The target was a putative 4-hydroxy-4-methyl-2-oxoglutarate aldolase from Pseudomonadota.

Target sequence: MIEDSPTLTLQRNFARPDKVDMSALYNTPTEFIVDCMDGRGSLHHAIKPLLPMESSIVGIAVTCECGPADNLGVLGALDIAQPGDIVVASTDSFMHTAVIGDLVLGMMKNKGVAGFVTDGLVRDLEGIKRLSLPVFCKGITPNSPARSGPATAGLPVNLDSMHISSGDIIVADQTGVVVVPLGQLNTVKNKIDRVKSSEATLQQAVESGLILPPFYKEIVDTGKVIELTP

Starting minibinder sequence: MPEFLRELNRALDEIVPEEQRDKREALKEFIKENAEYAEAGLEQYGGNARIAAHVLWHYFARGKLHRIVRLLRLAYRKWRERRQ

Co-folded model of the target and the binder:
């Protein structure tokens, strides 16, 4: 006989990054972070900011697994979250109900949560506009969730096959959401200045009239290139 | 057939494309074989058979029957506890 699942499983304790180390990610475009991780870390492109934003957010992930049509996990993550954290909710990409509305998002804002990220939908667009809390989701619907579980909060989740643990770092801006695994923070920190310098150098070259990047010529000189003629 | 089963079956007919009718009918049979669990599960969504059908189909179509079993067993336990 299969044992019954608990209604909610909470993992309150998880490793958190040093705030000094996290500060290296502040005001850094998500594209640069991805470049530091060899093209990894971006959540699915359909997870977009619900409202326009001009800056980025950086915070520690508090993860929850809600499943389809349920938001009990979100409440568990809110219970665990600390000021500056970002709640990350998995719905298994369920597209027929919202996982959160403006009232629970308002409670997150009251607790100092810096943002909300989900592979699901949200509701109460007009109420959310009044909060100024960044929300990243796949869309909107009026349909409400249940709050029955089974759910988790604080334990690892997957959003569109991207594994995310509580304690990982979320960097998000108008382009999207990037997850920096806690174990890769030092790698990103050590690479970020080189990535920024390389981008600045190429940008200056473009502004000074560069027409083709140097690596194109190398490709043409060393690769098999076919020139077609009419 | 109990009315809740007719409502769930109707909802499944509405949401599942005809191309997947073999899986749809398999899910209907699973629900029928576990009717008391499914009834408890429907009550979690306020009796909204369409949302319940979407949840069940979501997992069934993705080969995640164990998630349905988890969900329904939790719903059934809570349903029984309320009646005691």
């Amino acid at each position: 006989m299969i044992e019954d699942s608990p209604t909610l499983t909470l993992q309150r304790n998880f490793a958190r990054p040093d705030k000094v180390d996290m500060s290296a990610l502040y005001n850094t475009p998500t594209e640069f972070i991805v470049d530091c991780m060899d093209g990894r870390g971006s959540l699915h492109h359909a997870i977009k900011p619900l409202l326009p934003m001009e800056s980025s957010i950086v915070g520690i992930a508090v993860t929850c697994e809600c499943g389809p049509a349920d938001n009990l996990g979100v409440l568990g993550a809110l219970d665990i979250a600390q000021p500056g954290d970002i709640v990350v909710a998995s719905t298994d990409s369920f597209m027929h109900t919202a996982v959160i509305g403006d009232l629970v998002l308002g409670m997150m804002k009251n607790k100092g949560v810096a943002g909300f990220v989900t592979d699901g939908l949200v509701r109460d667009l007009e109420g959310i506009k009044r909060l100024s809390l960044p929300v990243f989701c796949k869309g909107i619907t009026p349909n409400s969730p249940a709050r029955s579980g089974p759910a988790t909060a604080g334990l690892p989740v997957n959003l569109d096959s991207m594994h995310i643990s509580s304690g990982d770092i979320i960097v998000a801006d108008q382009t999207g959401v990037v997850v920096v695994p806690l174990g890769q923070l030092n790698t990103v920190k050590n690479k970020i200045d080189r990535v920024k310098s390389s981008e600045a150098t190429l940008q200056q070259a473009v502004e000074s009239g560069l027409i083709l990047p140097p690596f194109y010529k190398e490709i043409v000189d060393t690769g098999k290139v076919i020139e077609l003629t009419p | 057939m109990p009315e809740f089963l007719r409502e769930l079956n109707r909802a499944l007919d509405e949401i599942v494309p005809e191309e997947q009718r073999d899986k749809r009918e398999a899910l209907k049979e699973f629900i029928k074989e576990n009717a008391e669990y499914a009834e408890a599960g429907l009550e979690q969504y306020g009796g909204n058979a369409r949302i319940a059908a979407h949840v069940l189909w979501h997992y069934f179509a993705r080969g995640k029957l164990h998630r349905i079993v988890r969900l329904l067993r939790l719903a059934y336990r809570k349903w029984r506890e309320r009646r005691q």

All structures, and every gain, loss or tie described here, were computed rather than measured.

## Mutant 1: K64R

With the loop swap K64R, the binder was predicted to bind about as strongly as the starting design, which remained the incumbent. Binder K64 formed a salt bridge with target D92, whereas arginine only grazed that residue. The swap kept the positive charge nearby, which may have been sufficient.

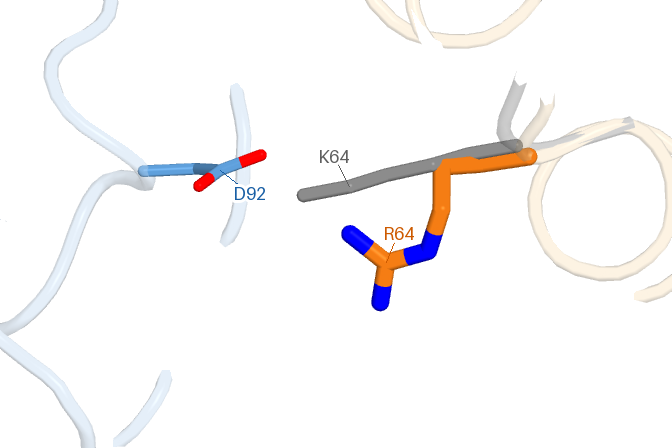
K64R beside target D92, with the old side chain in gray, the new one in orange and the target in blue. Here and below, any dashes link polar atoms that lie close in one sampled model; the discussion ignores those that don't recur across predictions.

## Mutant 2: K78Q

After K78Q in helix 5, the binder showed a predicted gain in affinity over the incumbent. Lysine and glutamine both hydrogen-bonded to the backbone of target S148, but a neutral amide may do so without the cost of partly burying a charge. Elsewhere, binder Y45 gained contact with target A69 and binder R77 a hydrogen bond to target T7, while binder Q44 lost its hydrogen bond to target S148. K78Q was carried forward.

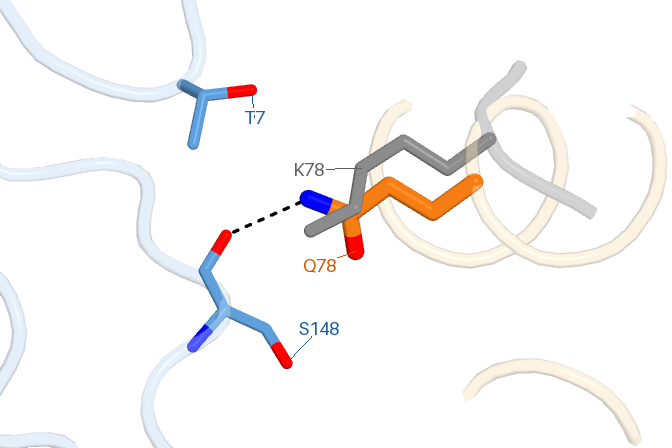
K78Q with target T7 and S148.

## Mutant 3: Q78Y

The Q78Y mutant was modelled as a far worse binder than the incumbent. Tyrosine gave up the hydrogen bond to the target S148 backbone and found no lasting contact, suggesting that its ring could not fit where the slimmer, flexible lysine and glutamine had reached. Binder Q44 regained its hydrogen bond to target S148, without offsetting the loss.

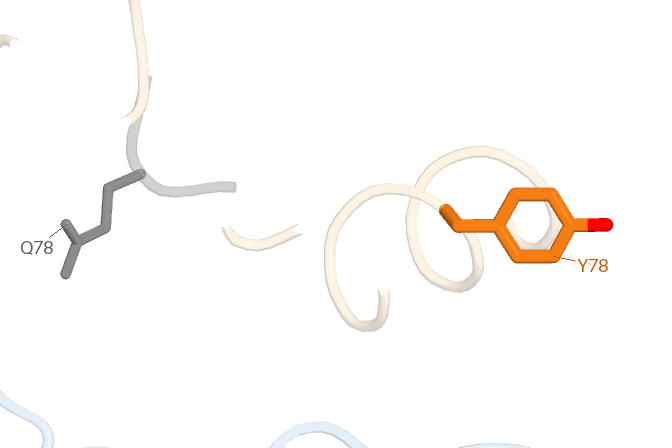
Q78Y, with the old binder laid onto the new pose and no target residue near enough to draw.

## Mutant 4: Q44K

Q44K in helix 3 enhanced predicted binding. Glutamine had simply rested against target S148. Lysine formed a salt bridge with target D70, lay against A146, and hydrogen-bonded to S148 and the G149 backbone. Its long chain and terminal amine appeared well suited to this pairing of an acid with polar loop groups. The swap joined K78Q in the incumbent.

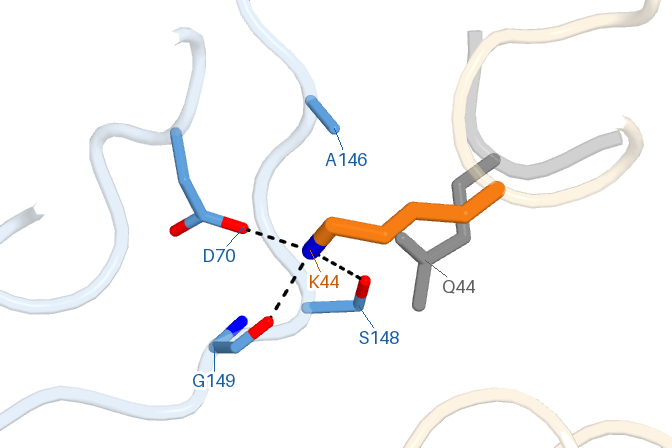
Q44K with target D70, A146, S148 and G149.

## Mutant 5: E43D

Edited by E43D in helix 3, the binder was expected to bind about as strongly as before. Neither acid made sustained contact with the target, consistent with side-chain length mattering little here. The swap was not retained.

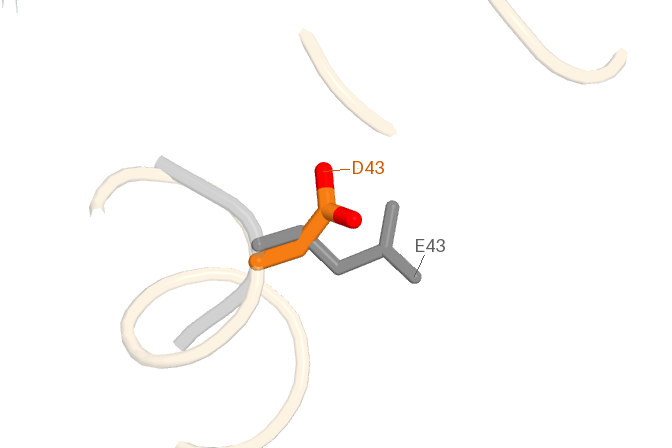
E43D, with no target residue close enough to draw.

## Mutant 6: H54E/L65R

After H54E/L65R, computed affinity rose above that of the incumbent. In helix 4, glutamate did what histidine had done, lying against target F94 and H96 and hydrogen-bonding to H96. In helix 5, neither leucine nor arginine at position 65 engaged the target steadily. The contacts did not explain the gain, and neither swap was tested alone. Both were carried forward.

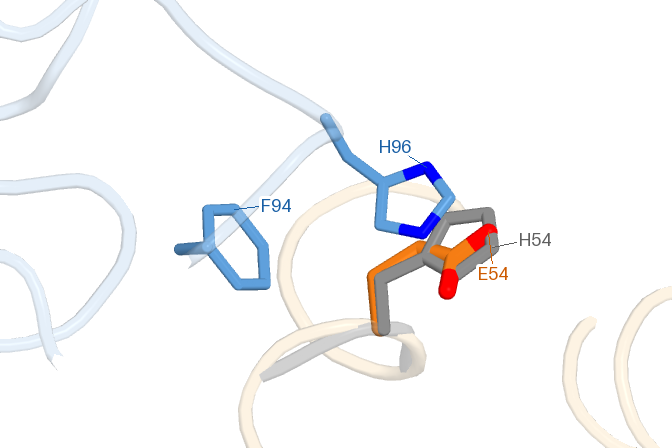
H54E with target F94 and H96.

## Mutant 7: K44M

The K44M mutant was predicted to be a worse binder than the incumbent. Methionine touched target S148 but lost the salt bridge to D70, the contact with A146 and the hydrogen bonds to S148 and G149. Because methionine approaches lysine in length, the decline pointed to the missing charged amine.

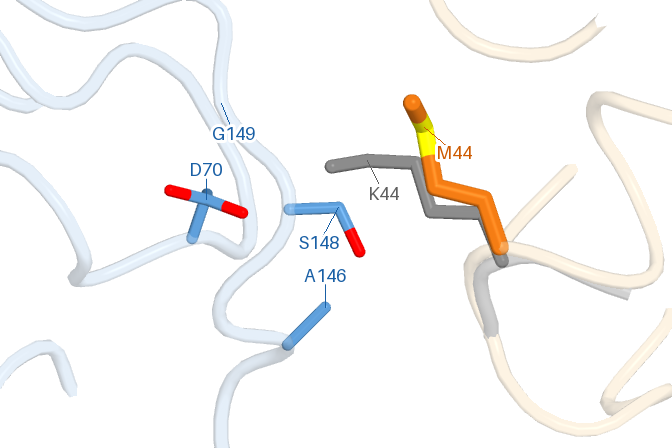
K44M with target D70, A146, S148 and G149.

## Mutant 8: K44E

K44E greatly diminished modelled binding. Glutamate still met target S148 and hydrogen-bonded to it, but the links to D70, A146 and G149 disappeared. Repulsion from target D70 plausibly explained why reversing the charge cost more than removing it.

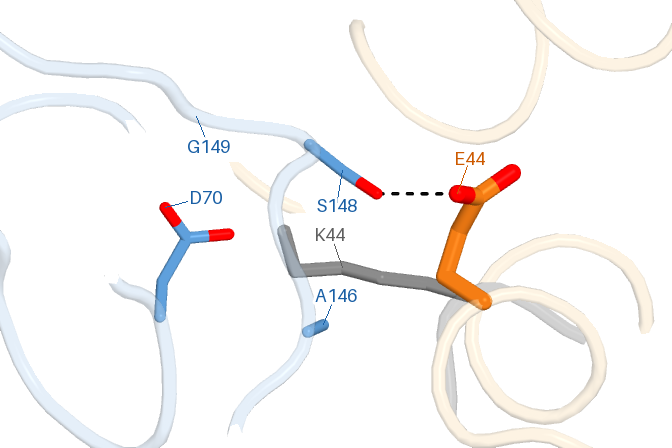
K44E with target D70, A146, S148 and G149.

## Mutant 9: K44Q

With the reversion K44Q, the binder was predicted to bind less strongly. Glutamine again only leaned on target S148, without lysine's salt bridge or hydrogen bonds. The modelled advantage of lysine therefore persisted in a binder that also carried H54E/L65R.

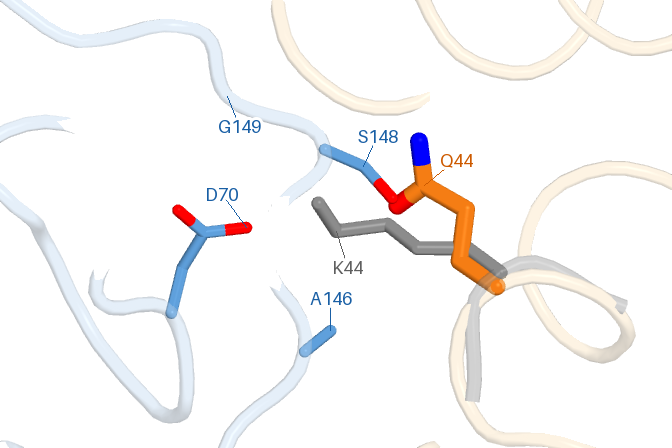
K44Q with target D70, A146, S148 and G149.

## Mutant 10: K44R/R73M

After K44R/R73M, the binder showed a loss in computed affinity relative to the incumbent. R44 kept the salt bridge to target D70 and the hydrogen bond to the G149 backbone, but lost the interactions with A146 and S148. In helix 5, binder R73 had only brushed target I2 and D4, and methionine settled against D4. Binder V69 and R77 gained contact with target I2 and D4, respectively. Arginine may have fitted position 44 less well than lysine despite its equal charge, but its effect could not be separated from that of R73M.

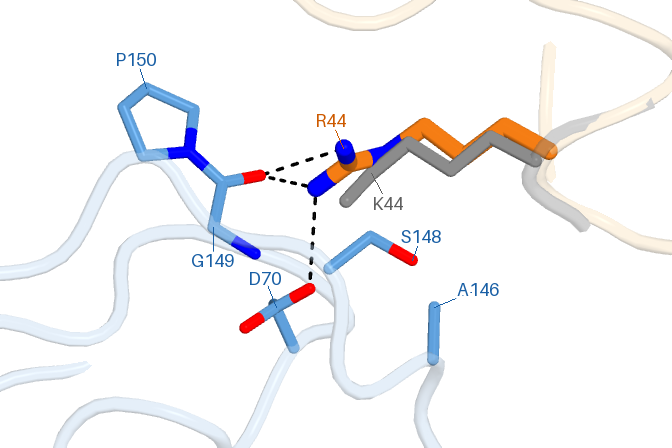
K44R with target D70, A146, S148, G149 and P150.

## Mutant 11: Y45L/K64R

The Y45L/K64R mutant was computed to be a much poorer binder than the incumbent. In helix 3, Y45 had covered target A69 and A146, which the smaller leucine scarcely reached, and neighboring binder K44 lost its hydrogen bond to target S148. R64 preserved the salt bridge with target D92. Since K64R alone had been neutral in the starting design, removal of the aromatic ring was the likelier cause.

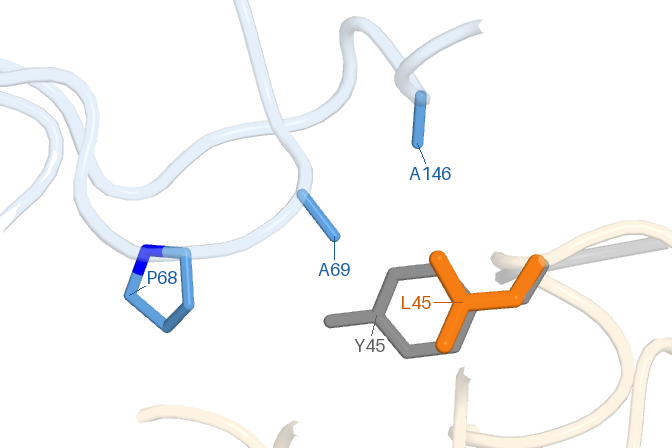
Y45L with target P68, A69 and A146.

## Mutant 12: L74K

L74K in helix 5 weakened predicted binding. Leucine had nestled among target P6, T7, G149 and P150. Lysine kept all of these but G149, and added a salt bridge to target D4 and a hydrogen bond to the S5 backbone. Binder R77 also came against target D4. The new polar bonds apparently did not repay the cost of placing a charge in a site flanked by prolines.

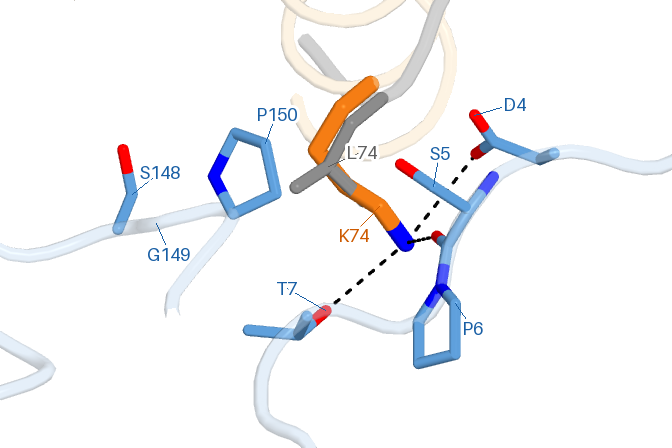
L74K with target D4, S5, P6, T7, S148, G149 and P150.

## Mutant 13: V55Y

Edited by V55Y in helix 4, the binder was expected to bind far less strongly. Valine and tyrosine both sat against target P68 and F94, so the contact partners alone did not explain the drop. One possibility was that the large ring crowded a space that suited compact valine.

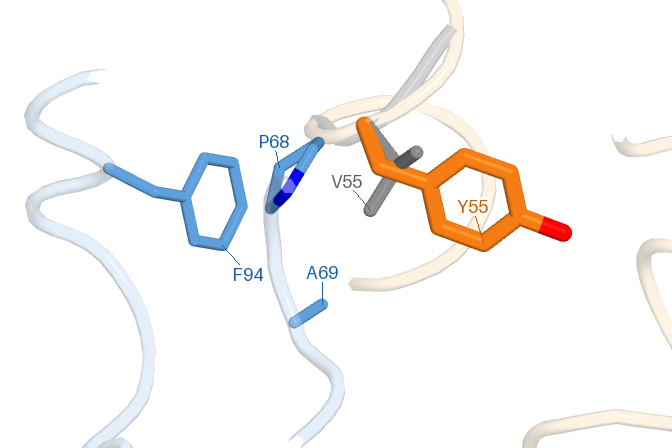
V55Y with target P68, A69 and F94.

## Mutant 14: K44Q/Y45K

After K44Q/Y45K, predicted affinity fell far below that of the incumbent. Q44 held no stable contact, while K45 took over the salt bridge to target D70 and the hydrogen bond to S148. The contacts with target A69, A146 and G149 were lost. K44Q alone had cost less, which suggested that a relocated lysine could not make up for the missing tyrosine.

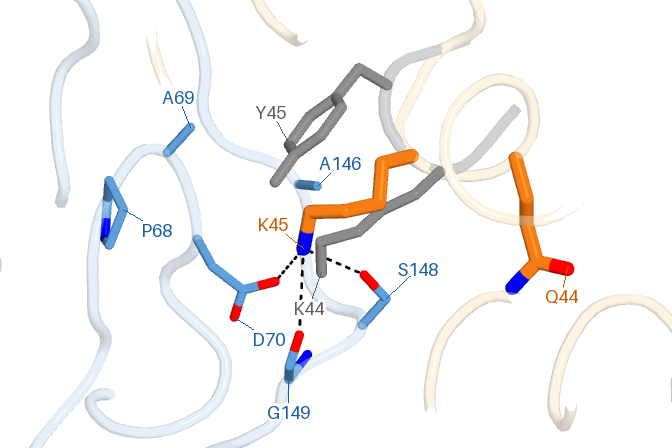
K44Q/Y45K with target P68, A69, D70, A146, S148 and G149.

## Mutant 15: R62E

The R62E mutant was modelled as about as good a binder as the incumbent. This helix 4 arginine had only skimmed target D92, and glutamate made no persistent contact. The position seemed too peripheral for charge reversal to matter, and the swap was not kept.

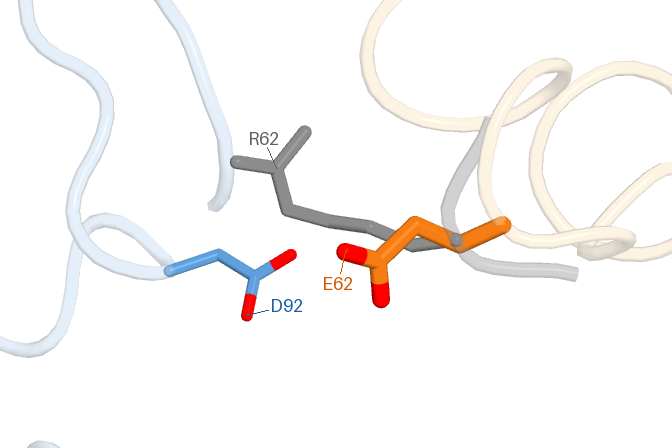
R62E with target D92.

## Final design and target preferences

The best design carried Q44K/H54E/L65R/K78Q. It was predicted to bind far better than the starting design, and its interface was modelled with confidence.

Final sequence: MPEFLRELNRALDEIVPEEQRDKREALKEFIKENAEYAEAGLEKYGGNARIAAEVLWHYFARGKRHRIVRLLRLAYRQWRERRQ

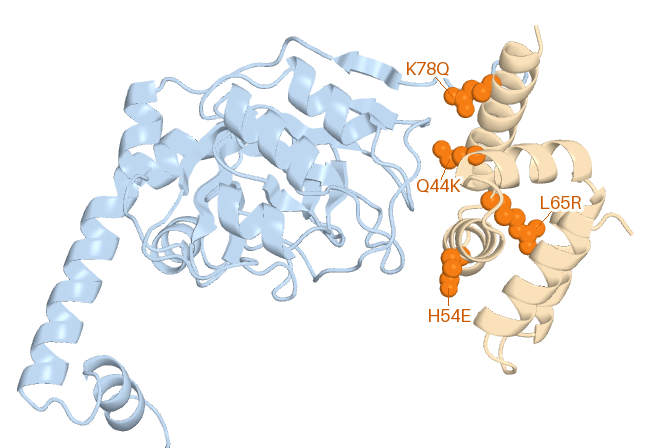
The final complex, with the target in pale blue, the binder in pale orange and the side chains that differ from the start as orange spheres.

In helix 3, the predictions favored lysine at binder position 44, reaching target D70, S148 and G149, beside tyrosine at 45, covering target A69 and A146. They also favored a compact nonpolar valine at 55 against target P68 and F94, a hydrophobic leucine at 74 among target P6, T7, G149 and P150, and a neutral glutamine at 78, which in the final model hydrogen-bonded to target T7 and the S148 backbone. Binder E54, facing target F94 and H96, was supported only jointly with R65.

Either lysine or arginine served at binder position 64, near target D92, and the swaps at 43 and 62 made little difference. Binder I51 met target T97, H58 engaged target P68, D92 and F94, Y59 lay against target P68, and R70 and R77 hydrogen-bonded to target S5, but these positions were never varied.

The predictions argued against a neutral or especially an acidic residue at binder position 44, replacing the ring at 45 with leucine or lysine, a bulky tyrosine at 55 or 78, and lysine at 74, even though it added a salt bridge.